A phenylalanine in the last helix of the target, a bacterial GIY-YIG domain-containing protein, marked the site: in the starting model, the nanobody's CDR2 and CDR3 loops converged on it. Around it lay the target's C-terminus, a stretch of strand and the beginning of another helix. Every verdict on binding came from a prediction, and the structures too were computed rather than measured.

The target sequence was: MTYYVYIIQSQKNESYYIGTTRNLSDRIERHNQGRSKFTKAKRPWKLVYSKEYPDRSSAMKREYAIKRRKSKDYISKLIEEFSSG

The starting nanobody, numbered sequentially rather than by an antibody scheme, was: AVQLQASGGGFVQPGGSLRLSCAASGFTISDGVIGWFRQAPGKEREFVSYIRVIVDQIYYADSVKGRFTISRDNSKNTVYLQMNSLRAEDTATYYCAKSPGGGKRISASGYDYWGQGTQVTVSS

Structure prediction before any mutation:
Amino acid sequence: MTYYVYIIQSQKNESYYIGTTRNLSDRIERHNQGRSKFTKAKRPWKLVYSKEYPDRSSAMKREYAIKRRKSKDYISKLIEEFSSG
Amino acid sequence: AVQLQASGGGFVQPGGSLRLSCAASGFTISDGVIGWFRQAPGKEREFVSYIRVIVDQIYYADSVKGRFTISRDNSKNTVYLQMNSLRAEDTATYYCAKSPGGGKRISASGYDYWGQGTQVTVSS
């Protein structure tokens, strides 16, 4: 089953939120509708990175790896990868 | 199971048009990255176009810019390639493929699921 690791950027203050989901479009809509307590105050949010994983374990490992880095430079590298061809 | 099926190929004269379809199953194209590639006999697969549907990010190979247009219909889970002003060098088997969304979207190595191809022949 396909899972997505994603990064969204607040258009209010440019902060990032990193998550994992099975339904990427629906999850981003949910964040922007204020249906998640951790993201509702900083709406609206823009998708700036995503990548598919074949299972939940590999997606969760990747999510935690990005979070553990605590690096805006690393997030910027991922965003460049997402936006380039 | 992820499956992709390209269709819509055929014979056409130079200057003509064809529209290819890539019907997807096993995933929702609205969250996906779909690419078109082509392969002429004796050559490697060549990038044509891709779309990252969720943000409408679209990219074309230089050789097809202005002549080919990629589009999608999410309700039919289908991506299209409109090919106009066709030339003899466009003759190839055309494939659609799915990427997990990482880098190398203009390279065949960046795609992990491939459909069977559809033949396009441009000949006078």
């Amino acid at each position: 089953m396909t899972y997505y690791v994603y990064i969204i950027q607040s258009q209010k203050n440019e902060s990032y939120y990193i998550g994992t989901t099975r339904n990427l479009s629906d999850r981003i809509e949910r964040h922007n509708q204020g249906r998640s307590k951790f993201t509702k105050a900083k709406r609206p949010w823009k998708l700036v990175y995503s990548k598919e994983y074949p299972d939940r374990s590999s997606a969760m490992k990747r999510e935690y790896a990005i979070k553990r880095r605590k690096s805006k430079d690393y997030i910027s590298k991922l965003i460049e990868e997402f936006s380039s061809g | 199971a992820v499956q992709l099926q390209a269709s819509g190929g055929g014979f056409v004269q130079p200057g003509g048009s064809l529209r290819l379809s890539c019907a997807a199953s096993g995933f929702t194209i609205s969250d996906g990255v779909i690419g078109w590639f082509r392969q002429a006999p004796g050559k490697e697969r060549e990038f044509v176009s891709y779309i990252r549907v969720i943000v409408d990010q679209i990219y074309y190979a230089d050789s097809v810019k202005g002549r080919f247009t990629i589009s999608r219909d999410n309700s039919k889970n289908t991506v299209y390639l409109q090919m106009n002003s066709l030339r003899a060098e466009d003759t190839a088997t055309y494939y659609c493929a799915k990427s997990p969304g990482g880098g190398k979207r203009i390279s065949a190595s960046g795609y992990d699921y491939w459909g069977q191809g559809t033949q396009v022949t441009v000949s006078s």

Each mutant was built on the best design so far, the reference, and compared with it. The first was D31M, in CDR1. The binder's Asp31 lay against target Tyr4 and Leu24 and hydrogen-bonded to the backbone of Leu24 and Ser25 and to the Ser25 side chain. With D31M in place, predicted binding was weaker than for the reference. Methionine touched target Tyr4, Asn23 and Leu24 but made no hydrogen bonds, and a carboxylate probably suited the exposed backbone at the start of this helix better.

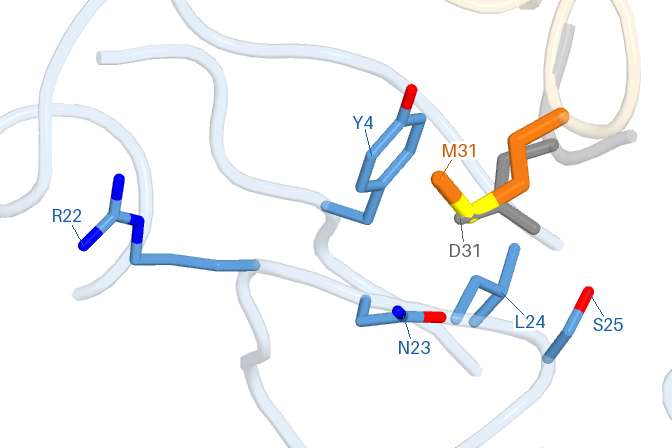
D31M, with the old side chain in gray, the new one in orange, and target residues including Tyr4, Leu24 and Ser25 in blue. These views use one predicted model apiece and draw its polar contacts as dashes; the text goes by what most predictions agree on, which may be fewer bonds.

Next door, S30K replaced a serine that only grazed target Ser25. Taken alone, this mutant was predicted to bind more tightly, and it became the reference. Lys30 rested on Ser25 and formed a salt bridge with target Asp26, though the gain could have come from the larger side chain as easily as from its charge.

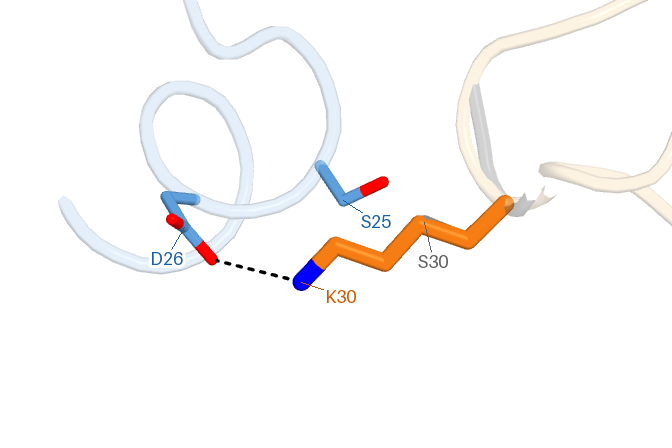
S30K beside target Ser25 and Asp26.

In CDR2, R52F replaced an arginine that both leaned on target Phe82 and hydrogen-bonded to its backbone. In silico, the substitution lowered affinity sharply. The new ring still met Phe82, but the hydrogen bond was gone, as were the bond from binder Gln57 to the same backbone and the contacts of binder Tyr50 and Gly103. New CDR3 backbone bonds to target Ser50 and Gly85 apparently could not make up for the lost polar grip on the helix end.

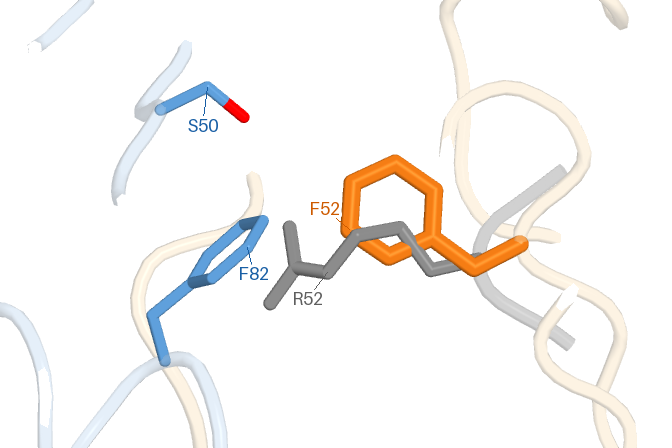
R52F with target Ser50 and Phe82.

Y50D and R105S came together. Tyr50 in CDR2 had covered the target's terminal Gly85, while Arg105 in CDR3 had bonded to the backbone of target Glu81, Phe82 and Ser84. The double mutant performed far worse than the reference in the prediction. Neither new residue held a steady contact, and binder Val55 slipped off Phe82, although binder Tyr59 picked up target Ser83 and Ser84. An aspartate near the terminal carboxylate may have been unfavorable, but the two effects were not separated.

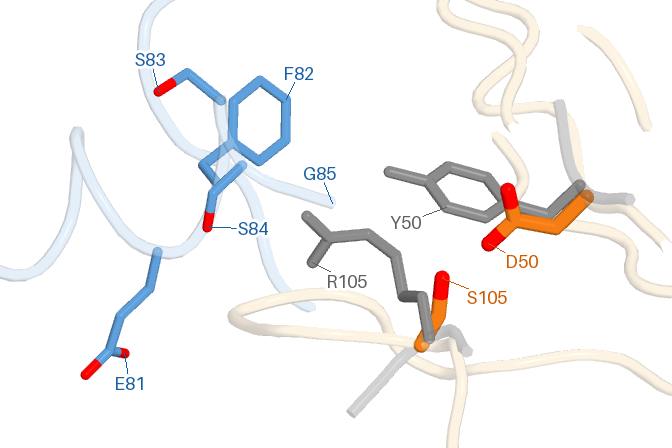
Y50D and R105S with the target segment from Glu81 to Gly85.

V55Y enlarged a CDR2 valine that sat against target Phe82. Once it was made, the modelled interaction was badly undermined. Tyr55 contacted target Leu47 instead and bonded to its backbone, while binder Gln57 lost its bond to Phe82. The ring was probably too large to sit where valine had.

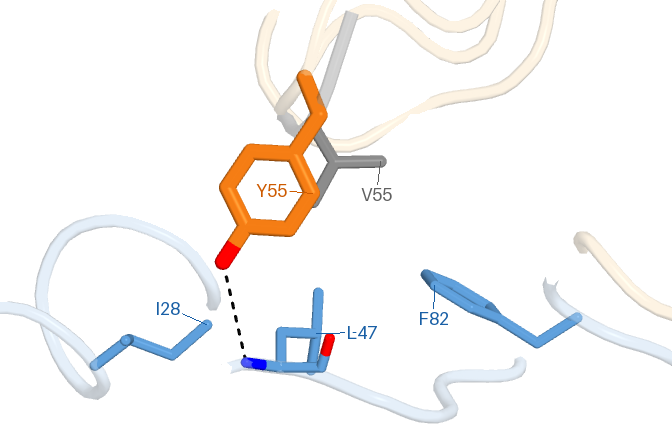
V55Y among target Ile28, Leu47 and Phe82.

V55I added just one carbon to that same valine beside target Phe82. With isoleucine in place, computed binding was about the same, and the reference kept its valine. Ile55 reached both Leu47 and Phe82 on the target, suggesting room for a slightly larger aliphatic group but little reward for it.

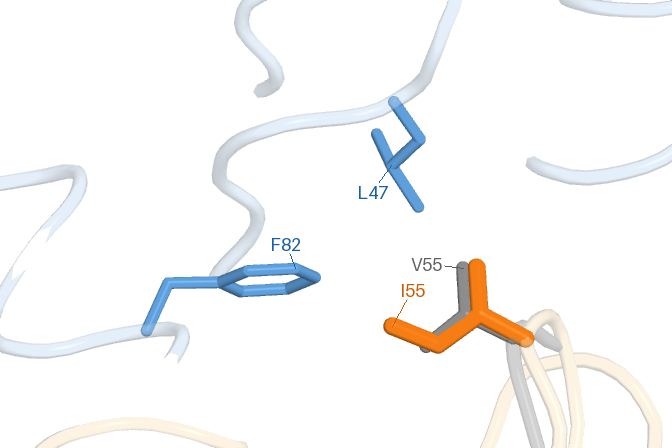
V55I with target Leu47 and Phe82.

P100Y altered a CDR3 proline whose backbone was hydrogen-bonded to that of target Glu52. On its own, this mutant was expected to bind less tightly than the reference. Tyr100 retained the bond and added contact with Glu52, but binder Gly103 let go of target Glu81. Proline may have been helping to hold the loop in shape.

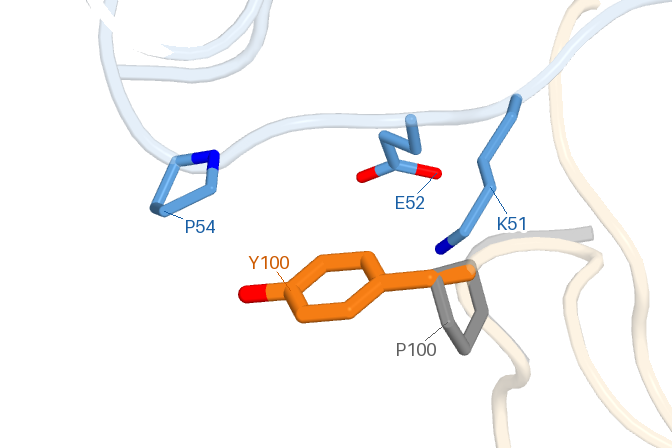
P100Y near target Lys51, Glu52 and Pro54.

Further along CDR3, I106T replaced an isoleucine resting on target Gly85. In silico, affinity was essentially unaltered, and the substitution was not kept. Thr106 made no lasting contact, so the isoleucine's hydrophobic touch had probably been worth little.

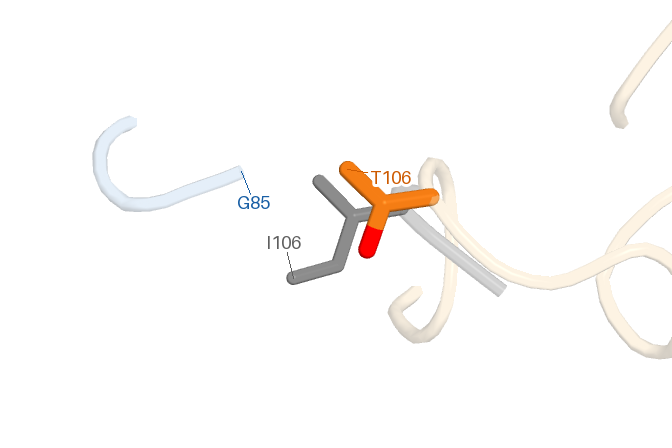
I106T beside target Gly85.

R105V removed the arginine that bonded to the backbone of target Glu81, Phe82 and Ser84, this time with binder Tyr50 intact. The mutant performed better than the reference in the prediction and was carried forward. Val105 settled on target Gly85, and the loop's contacts shifted: binder Gly102 and Lys104 made backbone bonds to target Ser50 and Gly85 respectively, Pro100 closed onto target Glu52, and Gly103 released target Glu81. A better seating of CDR3 along the strand plausibly outweighed the arginine's bonds.

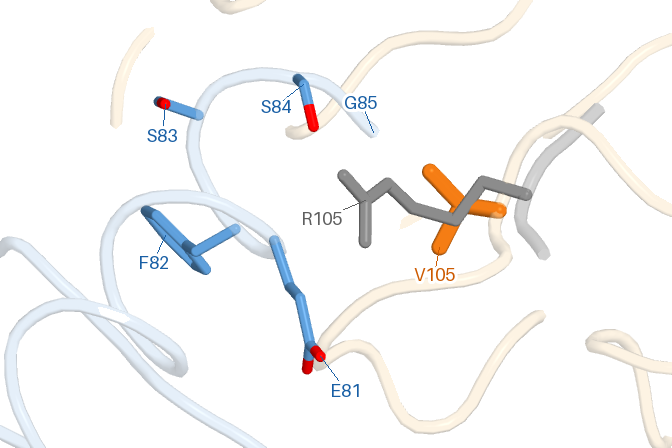
R105V with the target segment from Glu81 to Gly85.

On this background, D31V was paired with G102L. The binder's Asp31 had contacted target Tyr4 and hydrogen-bonded to Leu24 and Ser25, and its Gly102 had paired with the backbone of target Ser50. Once both were made, the predicted interaction was severely undermined. The nanobody could not be placed with confidence, leaving no contacts to inspect. Lost hydrogen bonds at the helix, crowding at the strand, or both could have been responsible.

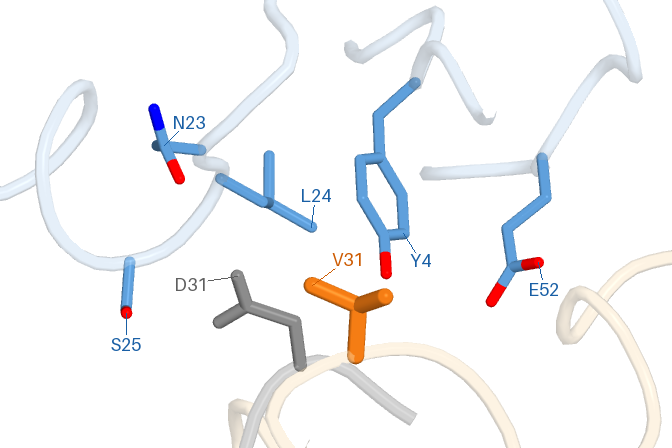
D31V, with the mutant laid onto the earlier design's pose, near target Tyr4, Leu24 and Ser25.

R52Y put tyrosine in place of the CDR2 arginine that held target Phe82 by both packing and a hydrogen bond. With it in place, predicted binding was far weaker than for the reference. No reliable pose emerged, but the result echoed R52F and suggested that an aromatic ring, even with a hydroxyl, could not stand in for arginine's long, flexible donor.

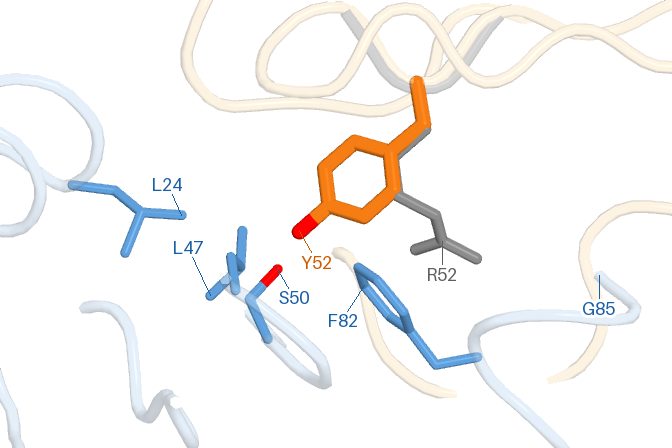
R52Y, laid onto the earlier design's pose, with target residues including Leu47, Ser50 and Phe82.

V55G and G102P changed the binder valine lying against target Leu47 and Phe82 and the glycine bonded to target Ser50. Taken together, they were predicted to make the nanobody bind much less tightly. The pose was again uncertain. On chemical grounds, glycine would give up the hydrophobic contact, and proline would restrict the loop and remove a backbone NH, so either might have done the damage.

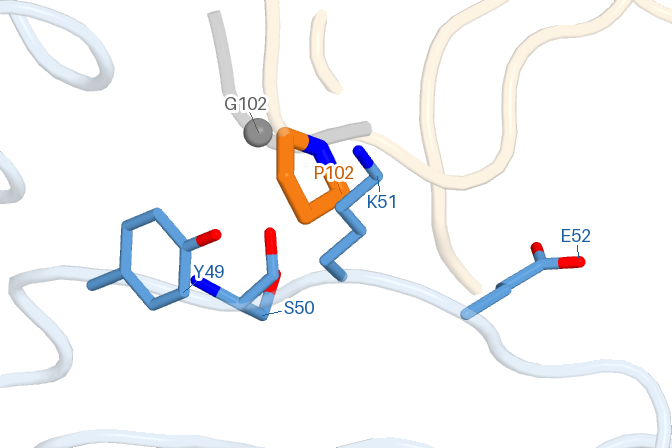
G102P, with the mutant laid onto the earlier design's pose, along target Tyr49 to Glu52.

G32S and P100G combined a CDR1 glycine that had no steady contact with the proline that lay on target Glu52 and bonded to its backbone. In silico, the pair lowered affinity greatly. Ser32 merely brushed target Tyr4 and Glu52, while Gly100 kept the backbone bond but lost the packing. A slacker CDR3 was a reasonable explanation, although P100G was not tested alone.

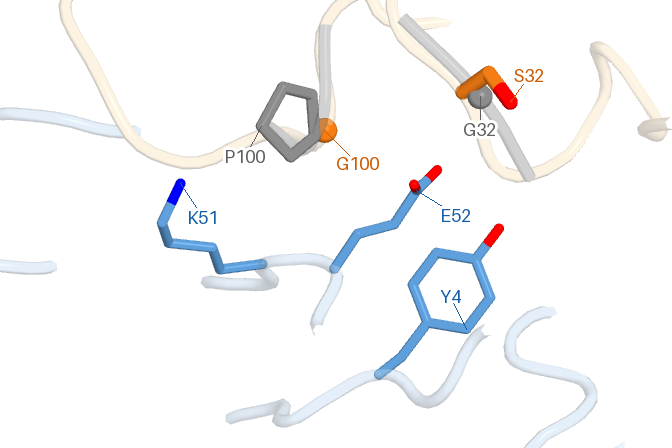
G32S and P100G with target Tyr4, Lys51 and Glu52.

V55I then recurred, in a reference whose valine already touched both Leu47 and Phe82 of the target. The mutant performed on par with the reference in the calculation, and valine stayed. Isoleucine met the same residues, so its extra carbon seemed to add nothing.

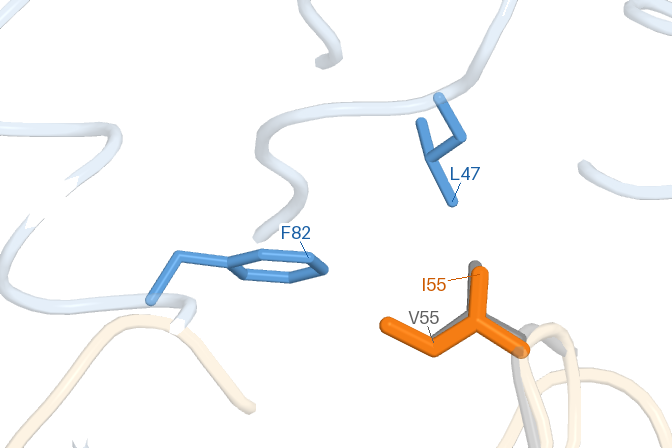
V55I against target Leu47 and Phe82.

G32S also returned, now with I106R. The binder's Gly32 had no stable partner, and its Ile106 by now scarcely reached target Gly85. Once these substitutions were made, the modelled interaction was strengthened, and both entered the reference. Arg106 hydrogen-bonded to the backbone of target Ser84, while Ser32 again only skimmed target Tyr4 and Glu52. The arginine's bond offered a plausible reason, but neither substitution was isolated, so the credit belonged to the pair.

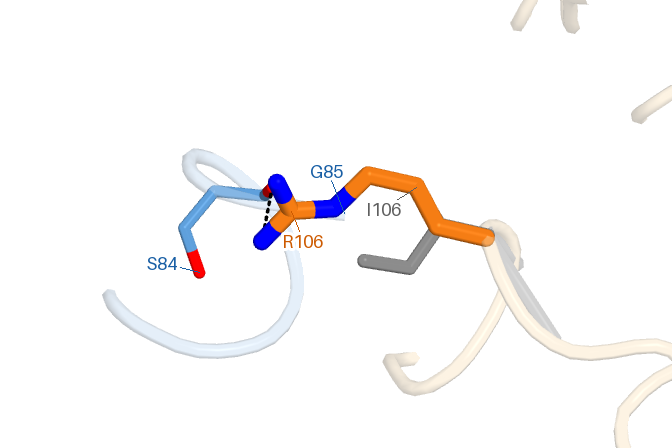
I106R beside target Ser84 and Gly85.

P100K and G102M replaced the CDR3 residues whose backbones paired with the target strand at Glu52 and Ser50. With both in place, computed binding was far weaker than for the reference. Lys100 hardly met Glu52, Met102 lay on target Lys51, and the backbone pairing was gone. Binder Tyr50 also left target Gly85, though binder Asp31 gained a bond to target Tyr4. The loop had probably lost the shape that let it lie along the strand.

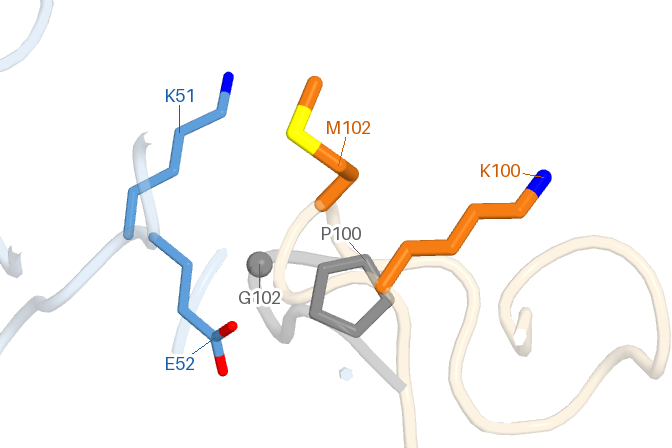
P100K and G102M near target Lys51 and Glu52, with the old binder laid onto the new pose.

K30V exchanged the CDR1 lysine that formed the salt bridge with target Asp26. Taken alone, this mutant was expected to bind about as tightly as the reference, which kept its lysine. Val30 made only glancing contact with target Ser25. The salt bridge therefore seemed dispensable, and the contacts did not explain why valine matched lysine when serine had fallen short.

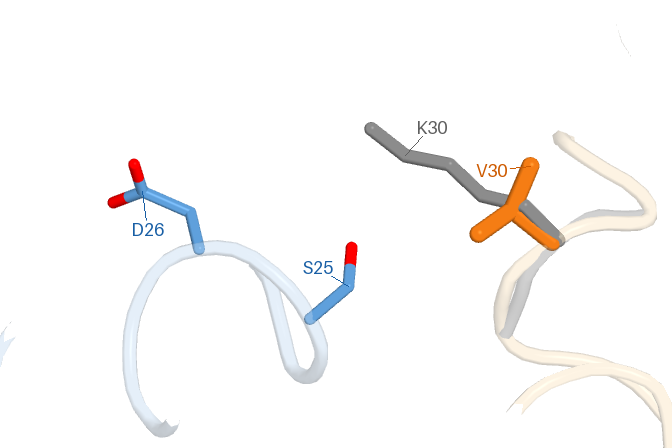
K30V beside target Ser25 and Asp26.

The best design overall carried S30K, G32S, R105V and I106R. It had a confidently modelled interface and was predicted to bind far better than the starting nanobody.

Its sequence was: AVQLQASGGGFVQPGGSLRLSCAASGFTIKDSVIGWFRQAPGKEREFVSYIRVIVDQIYYADSVKGRFTISRDNSKNTVYLQMNSLRAEDTATYYCAKSPGGGKVRSASGYDYWGQGTQVTVSS

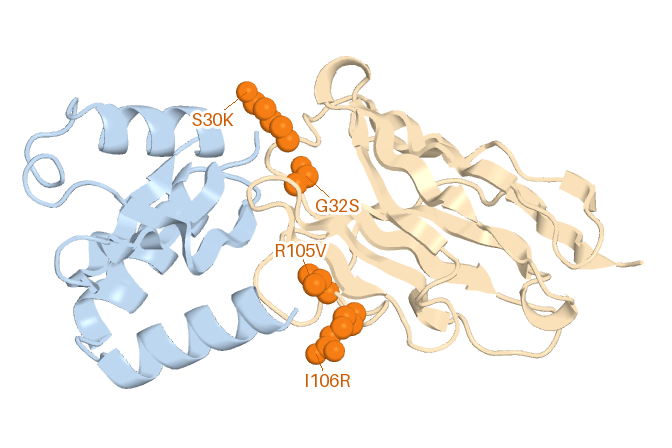
The whole final complex, with the target in pale blue, the binder in pale orange and the side chains that differ from the start as orange spheres.

The predictions favored a binder that satisfied the target's exposed backbone around a small hydrophobic patch. In CDR1, that meant Asp31 at the helix start formed by target Leu24 and Ser25, with either lysine or valine acceptable at position 30. In CDR2, it meant Arg52 holding target Phe82, and valine or isoleucine at 55 against target Leu47 and Phe82. In CDR3, it meant Pro100 and Gly102 along the target strand, valine rather than arginine at 105 on target Gly85, and Arg106 reaching target Ser84, the last favored in company with Ser32. The binder's Tyr50, Ile54, Gln57 and Lys98 also made contacts in the best design, but none was tested alone. The predictions argued against aromatic rings at binder positions 52, 55 and 100, against a hydrophobic replacement for Asp31, and against every combination that gave up Tyr50, Pro100 or Gly102.